# Side-chain swaps in an antibody Fv against MutT

The target is the mutator MutT protein from Mycoplasmopsis bovirhinis.

Target sequence: MSKDVFFQSSDYLFKLRAGYLIIKDNKILLARDYIGSYFYLPGGKIEFGETSCHSVKRELQEELNLKAKETELLFHEENFYYSQIFNSKVHEICFYYKVEVDLLEFMLQDEFELKENNLKTLYFKWINISDLAKIDFFPKSILNYFDL

Starting Fv, with each chain numbered sequentially: VH: QVQLQESGPGLVKPSETLSLTCTVSGGSLFDEDVAWGWIRQPPGKGLEWIGSIYALGKTSYNPSLKSRVTISVDTSKNQFSLKMNSMTAADTAVYYCARIYVYEIYYRDGPGILSRIYWGQGTLVTVSS VL: QSALTQPPSVSGAPGQRVAISCTGSSAYNLGNTFVHWYQQLPRTAPKLLIYGNNQRASGVPDRFSGSQSGTSASLVITGLQPEDEADYFCQSYDQGNRGLVFGTGTKVTVL

Modelled complex:
């Protein structure tokens, strides 16, 4: 039984997600899978019984070992796509928060990696906001937030 | 650390049903990015995927084996199991349970699928009268 | 069932370079998936060498490398050593069956 808001109903697999944006020195922190070519805002699945804000705080602690000082909801997206793994249409809602944190020493590097669940390695990279329009990343709506 | 331990009989008579169990320790069976699978290797031959069970209980099976294979989970024991009916001598093999990390990765040409296997130790099953 | 095609065997003297191909078929294309490589010693479970086309697993010597281009993938061993004598196979994901697909396997012999 999953704690995550993640279930099949009729023709759709439903997901709730929350992502977080951290800004440092005119850069934002993006993640990518170690073998992938697209960056994305880090985050995770929202669990039953928690708000999207609480989910972001939990994901920060779990992924980066950070405590959020302040959070601000920026926007949400409704995503519809096909999951090859589950052979199903997906209806996904993702909430994006700006977060203020005290960074850990290893995060001051331009790029660093962390293992997630001992199953995969995620790479994190500080990307200049001015470069966002030049790279492949998700969600593209962050460009609107920065007037790019 | 997640660990996998196969258990079950090492000898099965022809026409009988094989029943194997994989006990998972150090982690939960339920993860969106993990499928639990069975793979076999006849002596001196290649590897053959038998089937997998995904999050939410969806299963997929090798088409050549589908009519006689069932994979199931027992959440109370943190175990998943293989049943294979109508065993023959051709089914003699080492059977592996596996934790299969499966997820989609975005890239320029569309979604890519990564499927990385973490193998159990394997158990030899001999089919003989 | 689909399989990824590998040469049945390759050989080389110590210090030489060997390469092992892994190719799909017209019905199954590697271009939208990722290839992993395993080494298998006799009577043991396969051991991961290369994951995600070209990433070395922890503890794997630099002489092992992987690549993927088009519908084909390759494992290269440079500076071949006696302990590299083993079976090697590729593995990927078959979207049609929603399951794993394995290469046919390659025996590497060190002369």
């Amino acid at each position: 039984m999953s704690k995550d808001v993640f279930f099949q109903s009729s023709d759709y697999l439903f997901k709730l997600r929350a992502g977080y944006l951290i800004i440092k020195d005119n850069k934002i922190l993006l993640a990518r899978d170690y073998i992938g070519s697209y960056f994305y805002l880090p985050g995770g699945k929202i669990e039953f019984g928690e708000t999207s804000c609480h989910s972001v705080k939990r994901e920060l602690q779990e992924e980066l070992n950070l405590k959020a000082k302040e959070t601000e909801l920026l926007f949400h997206e409704e995503n519809f796509y096909y999951s090859q793994i589950f052979n199903s249409k997906v209806h996904e809602i993702c909430f994006y928060y700006k977060v203020e944190v005290d960074l850990l020493e290893f995060m001051l590097q331009d790029e660093f990696e962390l293992k997630e669940n001992n199953l995969k390695t995620l790479y994190f990279k500080w990307i200049n906001i001015s470069d966002l329009a030049k790279i492949d990343f998700f969600p593209k709506s962050i460009l609107n937030y920065f007037d790019l | 650390q997640v660990q996998l331990q196969e258990s079950g009989p090492g000898l099965v008579k022809p026409s009988e049903t094989l029943s194997l169990t994989c006990t998972v320790s150090g982690g939960s069976l339920f993860d969106e990015d993990v499928a639990w699978g069975w793979i076999r290797q006849p002596p001196g031959k290649g590897l053959e995927w038998i089937g997998s069970i995904y999050a939410l209980g969806k299963t997929s099976y090798n088409p050549s084996l589908k009519s006689r294979v069932t994979i199931s989970v027992d959440t109370s024991k943190n175990q998943f199991s293989l049943k294979m009916n109508s065993m023959t001598a051709a089914d003699t093999a080492v059977y592996y349970c596996a934790r299969i990390y499966v997820y989609e990765i975005y890239y320029r040409d569309g979604p890519g699928i990564l499927s990385r296997i973490y193998w159990g130790q394997g158990t030899l099953v001999t089919v003989s009268s | 069932q689909s399989a990824l095609t590998q040469p049945p065997s390759v050989s080389g003297a110590p210090g030489q370079r060997v390469a092992i191909s892994c190719t799909g078929s017209s019905a199954y294309n590697l271009g939208n998936t990722f290839v992993h490589w395993y080494q298998q010693l006799p009577r043991t479970a396969p051991k991961l060498l290369i994951y995600g086309n070209n990433q070395r697993a922890s503890g794997v010597p630099d002489r092992f490398s992987g690549s993927q281009s088009g519908t084909s993938a390759s494992l290269v061993i440079t500076g071949l050593q006696p302990e590299d004598e083993a079976d090697y196979f590729c593995q990927s994901y078959d979207q049609g069956n929603r399951g794993l697909v394995f290469g046919t396997g390659t025996k590497v012999t060190v002369l």

All structures and outcomes here were predicted by a model, and none was measured in an experiment.

## VH Y103R/Y107R/I113L

Introduced into the starting design, VH Y103R/Y107R/I113L produced a predicted gain in binding and became the running best.

In CDR-H3, VH Tyr103 had rested against target Asp33. Arginine turned that contact into a salt bridge, a plausible source of the gain despite the like charge of target Lys120 nearby. VH Arg107 only grazed the target's Ile35–Tyr38 loop, and VH Leu113 kept isoleucine's contact with target Ile85. The backbone of VH Arg108 also gained a hydrogen bond to target Ser37, so the credit could not be pinned on one swap.

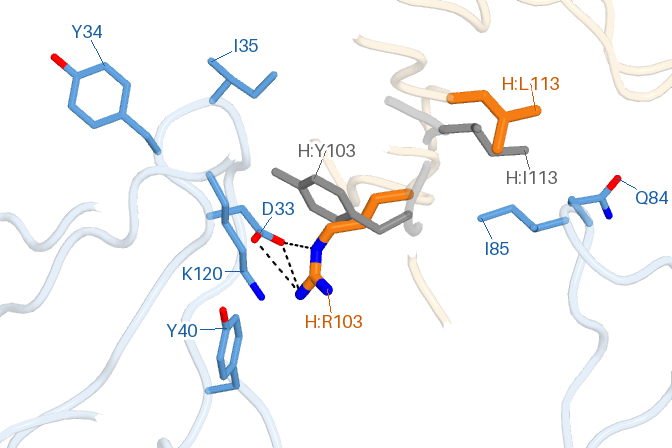
VH Y103R and I113L near target Asp33, Ile85 and Lys120, with old side chains in gray, new ones in orange and target residues in blue. Dashes in these pictures mark polar contacts in a single prediction; only those that persist from model to model count as bonds in the text.

## VH R99W/R107T/L114K

Following VH R99W/R107T/L114K, the binder was expected to hold the target less tightly than the running best.

All three swaps lay in CDR-H3. VH Trp99 added target Lys120 to arginine's contact with Leu119, while VH Thr107 made no lasting contact. VH Lys114 stayed against target Ile35, hydrogen-bonded to its backbone and reached Gly36. But the Fv moved: VH Ile105 left target Asp33 and Ile35, and VH Tyr106 lost its backbone hydrogen bond with target Ser37. Those losses may have outweighed the additions.

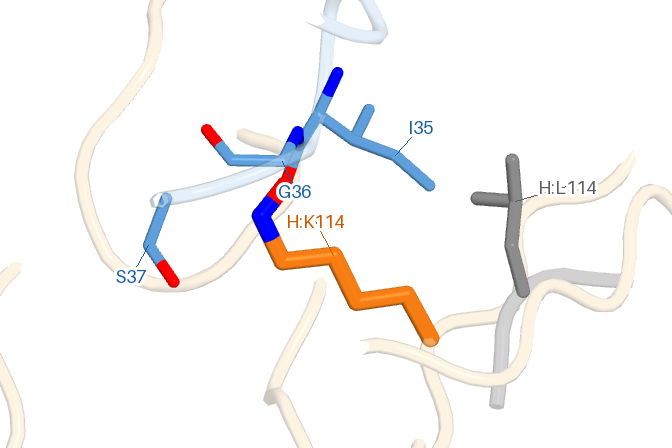
VH L114K beside target Ile35, Gly36 and Ser37.

## VH F30Y/I105N

Scoring VH F30Y/I105N suggested poorer binding.

In CDR-H1, VH Tyr30 kept phenylalanine's contact with target Ser2 but not with Met1. VH Asn105 gave up isoleucine's place against target Asp33 and Ile35 and met Tyr38 instead. The binder settled differently, losing the backbone hydrogen bonds from VH Tyr106 and Arg108 to target Ser37, along with Arg108's salt bridge to target Asp136. A polar amide probably made a poor substitute for hydrocarbon beside target Ile35.

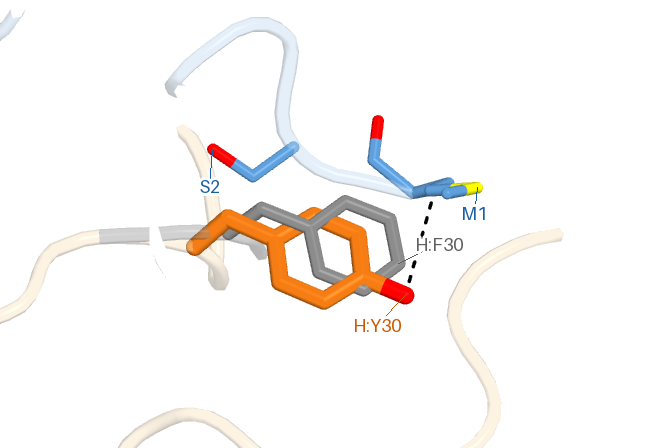
VH F30Y beside target Met1 and Ser2.

## VH D33G/L113F

Introduced into the running best, VH D33G/L113F produced a loss in modelled binding.

Neither aspartate nor glycine at VH position 33, in CDR-H1, held a steady contact. The larger VH Phe113 kept leucine's contact with target Ile85 and added Gln84, while VH Phe30 slipped off target Met1. These small changes did not clearly explain the loss, though glycine may have loosened its loop.

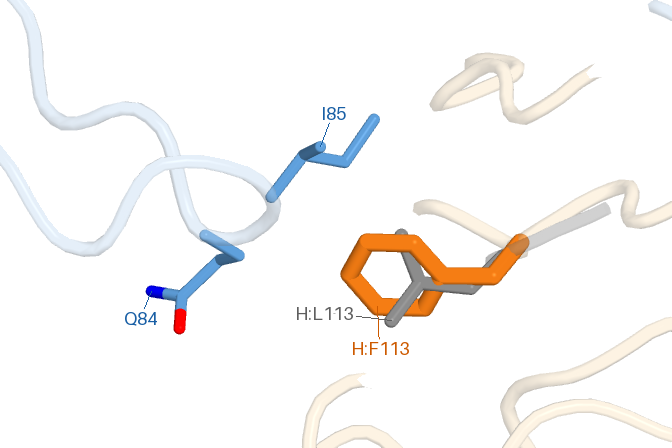
VH L113F beside target Gln84 and Ile85.

## VH Y101H/R107E

Following VH Y101H/R107E, the binder was predicted to hold about as tightly as the running best, which stayed in place.

In CDR-H3, VH Tyr101 had lain against target Leu119 and Lys120, whereas histidine touched and hydrogen-bonded to target Tyr34. VL Gln55 lost its own contact with that tyrosine. VH Glu107 settled against target Gly36, which arginine had only skimmed. The tolerated charge reversal hinted that position 107 did not need a positive side chain, although the two swaps could have offset each other.

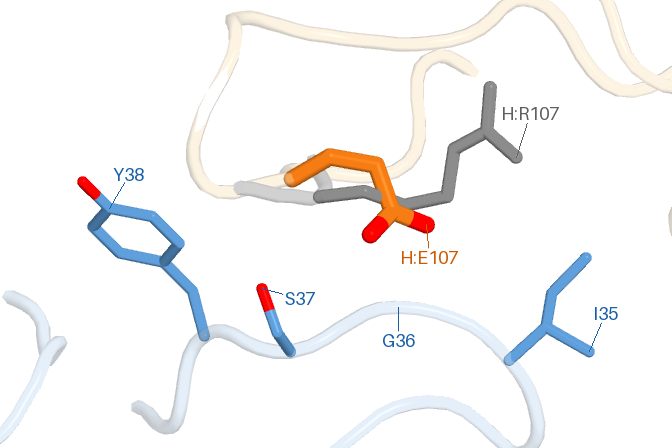
VH R107E beside target Ile35, Gly36, Ser37 and Tyr38.

## VH R107G/VL G52R

Scoring VH R107G/VL G52R suggested much poorer binding.

VH Gly107 traded a glancing contact with the target's Ile35–Tyr38 loop for another with Tyr81. In CDR-L2, VL Gly52 had hardly reached target Ile35. Arginine pressed against target Ile35 and Ser37 and hydrogen-bonded to the Gly36 backbone, but it came close to the positive target Arg32. The Fv shifted, VH Ile105 lost its contacts, and VH Tyr106 lost its bond with target Ser37. Crowding and repulsion at VL position 52 were plausible causes.

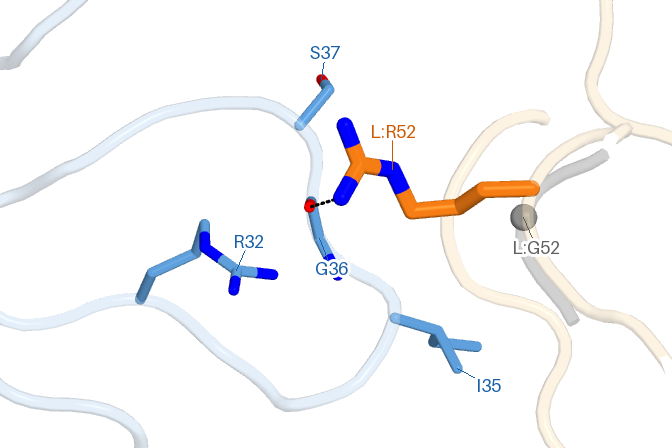
VL G52R near target Arg32, Ile35, Gly36 and Ser37, with the old binder overlaid on the new pose.

## VH Y106P/VL Q95I

Introduced into the running best, VH Y106P/VL Q95I produced a computed gain in binding, and both swaps were carried forward.

VH Pro106 preserved tyrosine's contact with target Tyr38 and its backbone hydrogen bond with Ser37. Proline lacks a backbone NH but can still accept a bond through its carbonyl, and its ring may have steadied CDR-H3. In CDR-L3, VL Ile95 stayed against target Gln84 without glutamine's hydrogen bond.

Elsewhere, VH Asp31 and Asp33 gained salt bridges to target Lys45, while VH Glu32 and Lys58 lost interactions with target Phe86. Neither swap was tested alone.

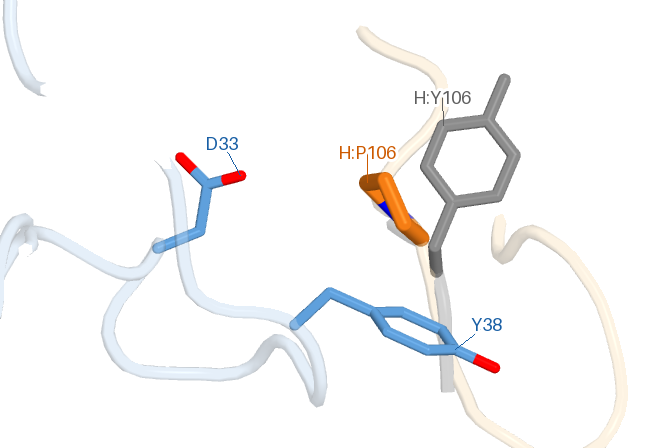
VH Y106P near target Asp33 and Tyr38.

## VH R108P/G112P/VL Y28N

Following VH R108P/G112P/VL Y28N, the binder was expected to hold far less tightly than the new running best.

VH Arg108 had supplied a backbone hydrogen bond to target Ser37 and a salt bridge to Asp136, and proline made neither. VH Pro112 reached target Gln84 and Ile85, where glycine had no stable contact. VL position 28, in CDR-L1, had none before or after. As the binder moved, VH Pro106 also let go of target Ser37, and VH Arg103 approached the like-charged target Arg17. The extra prolines may have distorted CDR-H3.

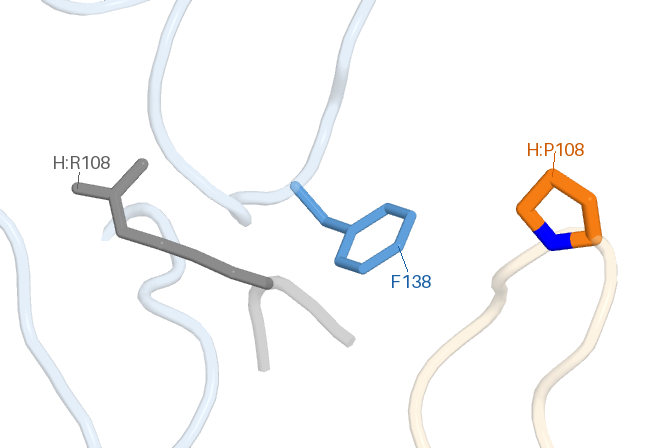
VH R108P and target Phe138, with the old binder overlaid on the new pose.

## VH V34Y/I105P/VL F34Y

Scoring VH V34Y/I105P/VL F34Y suggested a large drop in binding.

Both CDR1 tyrosines added hydrogen bonds. VH Tyr34 reached target Glu116 from a previously idle position, and VL Tyr34 bonded to the backbone of target Ile35 while keeping phenylalanine's packing there. However, VH Pro105 abandoned target Asp33 and Ile35 for Tyr38. VH Pro106 lost its bond with target Ser37, and VH Glu104 lost contact with target Gln84. The new bonds apparently could not make up for a disturbed CDR-H3.

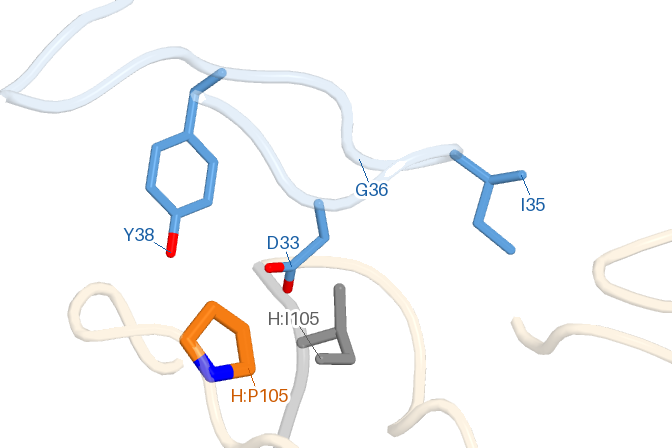
VH I105P near target Asp33, Ile35, Gly36 and Tyr38.

## VH P106R/R108P/VL Q55K

Introduced into the running best, VH P106R/R108P/VL Q55K produced a predicted loss in binding.

VH Arg106 stayed against target Tyr38 and took over the Asp136 salt bridge from position 108, where proline only brushed target Ser37. In CDR-L2, VL Lys55 added target Ile35 to glutamine's contact with Tyr34. Neither VH 106 nor 108 kept its backbone bond to target Ser37, and VH Asp31 and Asp33 lost their bridges to target Lys45. Preserving the charge pair with target Asp136 therefore seemed insufficient.

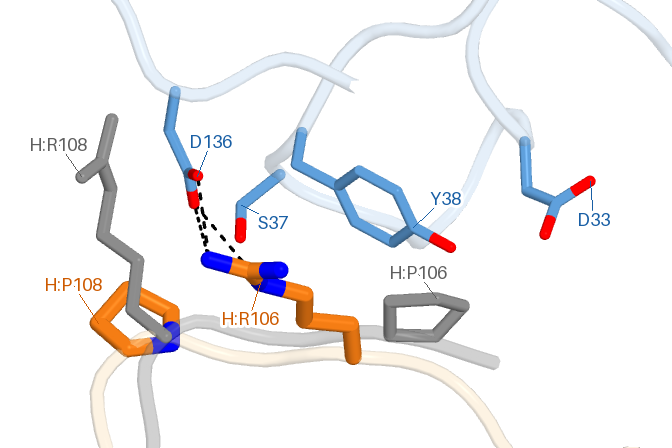
VH P106R and R108P near target Asp33, Ser37, Tyr38 and Asp136.

## VH I105P/VL N32K

Following VH I105P/VL N32K, the modelled binder held the target less tightly.

VL position 32, in CDR-L1, had no persistent contact as asparagine or lysine. VH Pro105 left target Asp33 and Ile35 and scarcely reached Tyr38. The Fv repositioned, breaking the links from VH Glu104, Pro106 and Arg108 to target Gln84, Ser37 and Asp136, respectively. With the VL swap making no contact, the proline was the likelier cause.

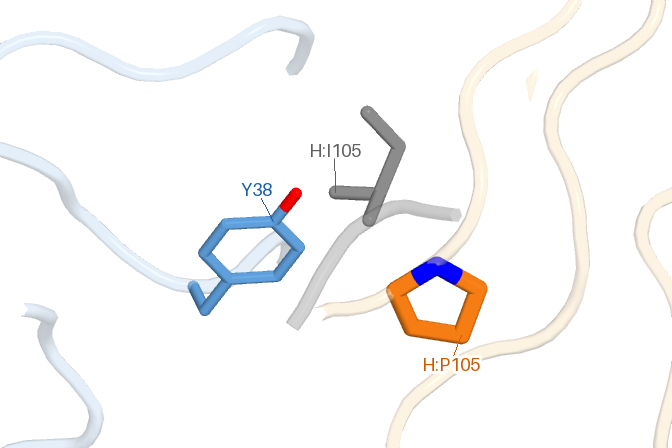
VH I105P near target Tyr38, with the old binder overlaid on the new pose.

## VH I105P/G112P

Scoring VH I105P/G112P suggested far weaker binding.

VH Pro105 again exchanged target Asp33 and Ile35 for Tyr38, while VH Pro112 met target Ile85, a contact glycine had lacked. The binder shifted, and VH Leu114 also came off target Ile35. The hydrogen bonds from VH Glu104 to target Gln84 and VH Pro106 to target Ser37 broke. Since proline restricts backbone angles, the loop may have been unable to keep its earlier shape.

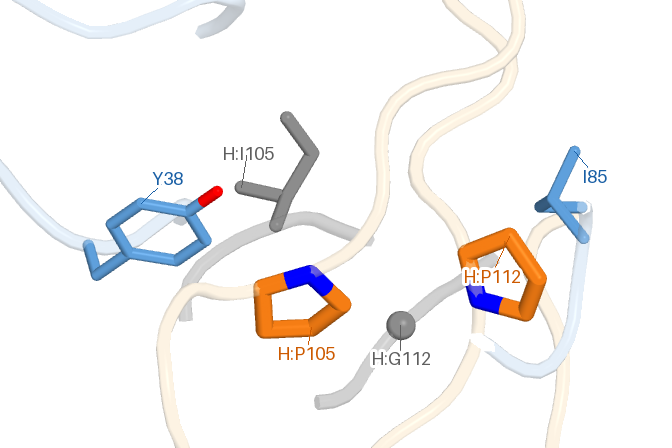
VH I105P and G112P near target Tyr38 and Ile85, with the old binder overlaid on the new pose.

## VH K58Q/I105P

Introduced into the running best, VH K58Q/I105P produced a large loss in computed binding.

In CDR-H2, VH Gln58 rested against target Phe86, which lysine had only grazed. VH Pro105 lost isoleucine's contacts and made only faint contact with target Tyr38. The Fv moved, the same hydrogen bonds to target Gln84 and Ser37 disappeared, and VH Asp33 lost its bridge to target Lys45. Similar damage alongside different partner swaps pointed to Pro105.

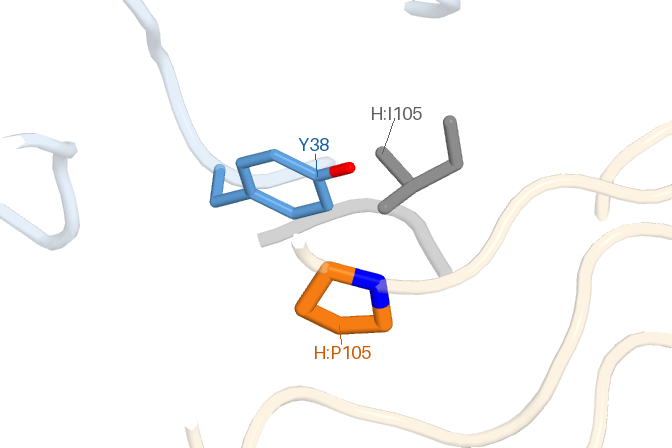
VH I105P near target Tyr38, with the old binder overlaid on the new pose.

## VH R103Y/I105V/R107P

Following VH R103Y/I105V/R107P, the binder was predicted to hold far less tightly.

VH Tyr103 touched and hydrogen-bonded to target Asp33 but could not supply arginine's salt bridge. The shorter VH Val105 kept target Ile35 and lost Asp33, while VH Pro107, like arginine, only skimmed the surface. The bonds from VH Glu104 to target Gln84 and VH Pro106 to target Ser37 also vanished. Lost charge, reduced packing and a stiffer backbone could each have contributed.

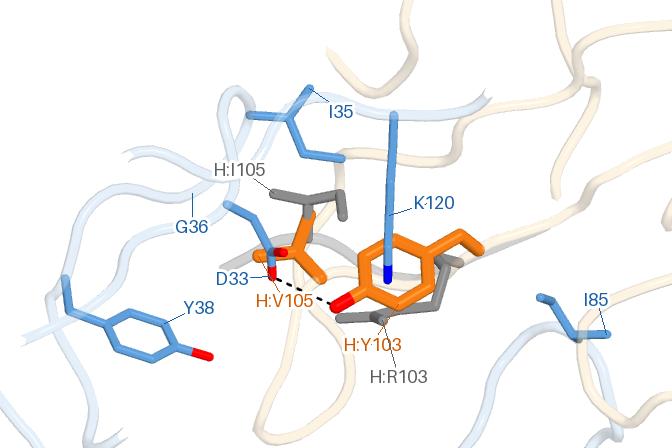
VH I105V and R103Y near target Asp33, Ile35, Tyr38 and Lys120.

## The final design

The best design overall carried VH Y103R/Y106P/Y107R/I113L and VL Q95I. It was predicted to bind far better than the starting Fv, with a confidently modelled interface.

Final sequences: VH: QVQLQESGPGLVKPSETLSLTCTVSGGSLFDEDVAWGWIRQPPGKGLEWIGSIYALGKTSYNPSLKSRVTISVDTSKNQFSLKMNSMTAADTAVYYCARIYVREIPRRDGPGLLSRIYWGQGTLVTVSS VL: QSALTQPPSVSGAPGQRVAISCTGSSAYNLGNTFVHWYQQLPRTAPKLLIYGNNQRASGVPDRFSGSQSGTSASLVITGLQPEDEADYFCQSYDIGNRGLVFGTGTKVTVL

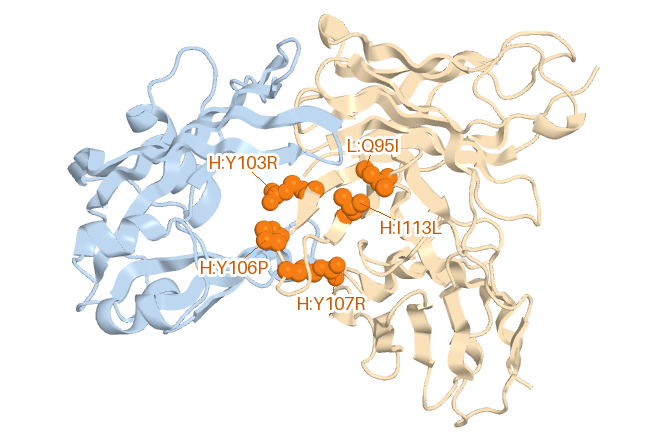
The final complex, with the target in pale blue, the binder in pale orange and side chains that differ from the start as orange spheres.

## What this target wants from a binder

The predictions favor a CDR-H3 fitted to the target's Asp33–Tyr38 stretch. That means arginine at VH 103 to pair with target Asp33, isoleucine at VH 105 against target Asp33 and Ile35, and arginine at VH 108 to reach target Asp136. Backbone hydrogen bonds from VH 106 and 108 to target Ser37 appear important, and proline at 106 is compatible with them.

Around that core, the models favor hydrophobic side chains on the target's greasy patches: VH Leu114 and VL Phe34 on Ile35, VH Tyr54, Val102 and Leu113 on Ile85, and VH Phe30, Ala55 and Leu56 on Phe6. They also favor VH Glu104 hydrogen-bonded to target Gln84, and acidic residues at VH 31–33 facing target Lys15 and Lys45.

The predictions disfavor replacing VH Ile105, placing proline at VH 108 or 112, and bringing a bulky positive residue to VL 52, though each was tested only alongside other swaps. Above all, they disfavor new contacts that come at the expense of the backbone bonds to target Ser37.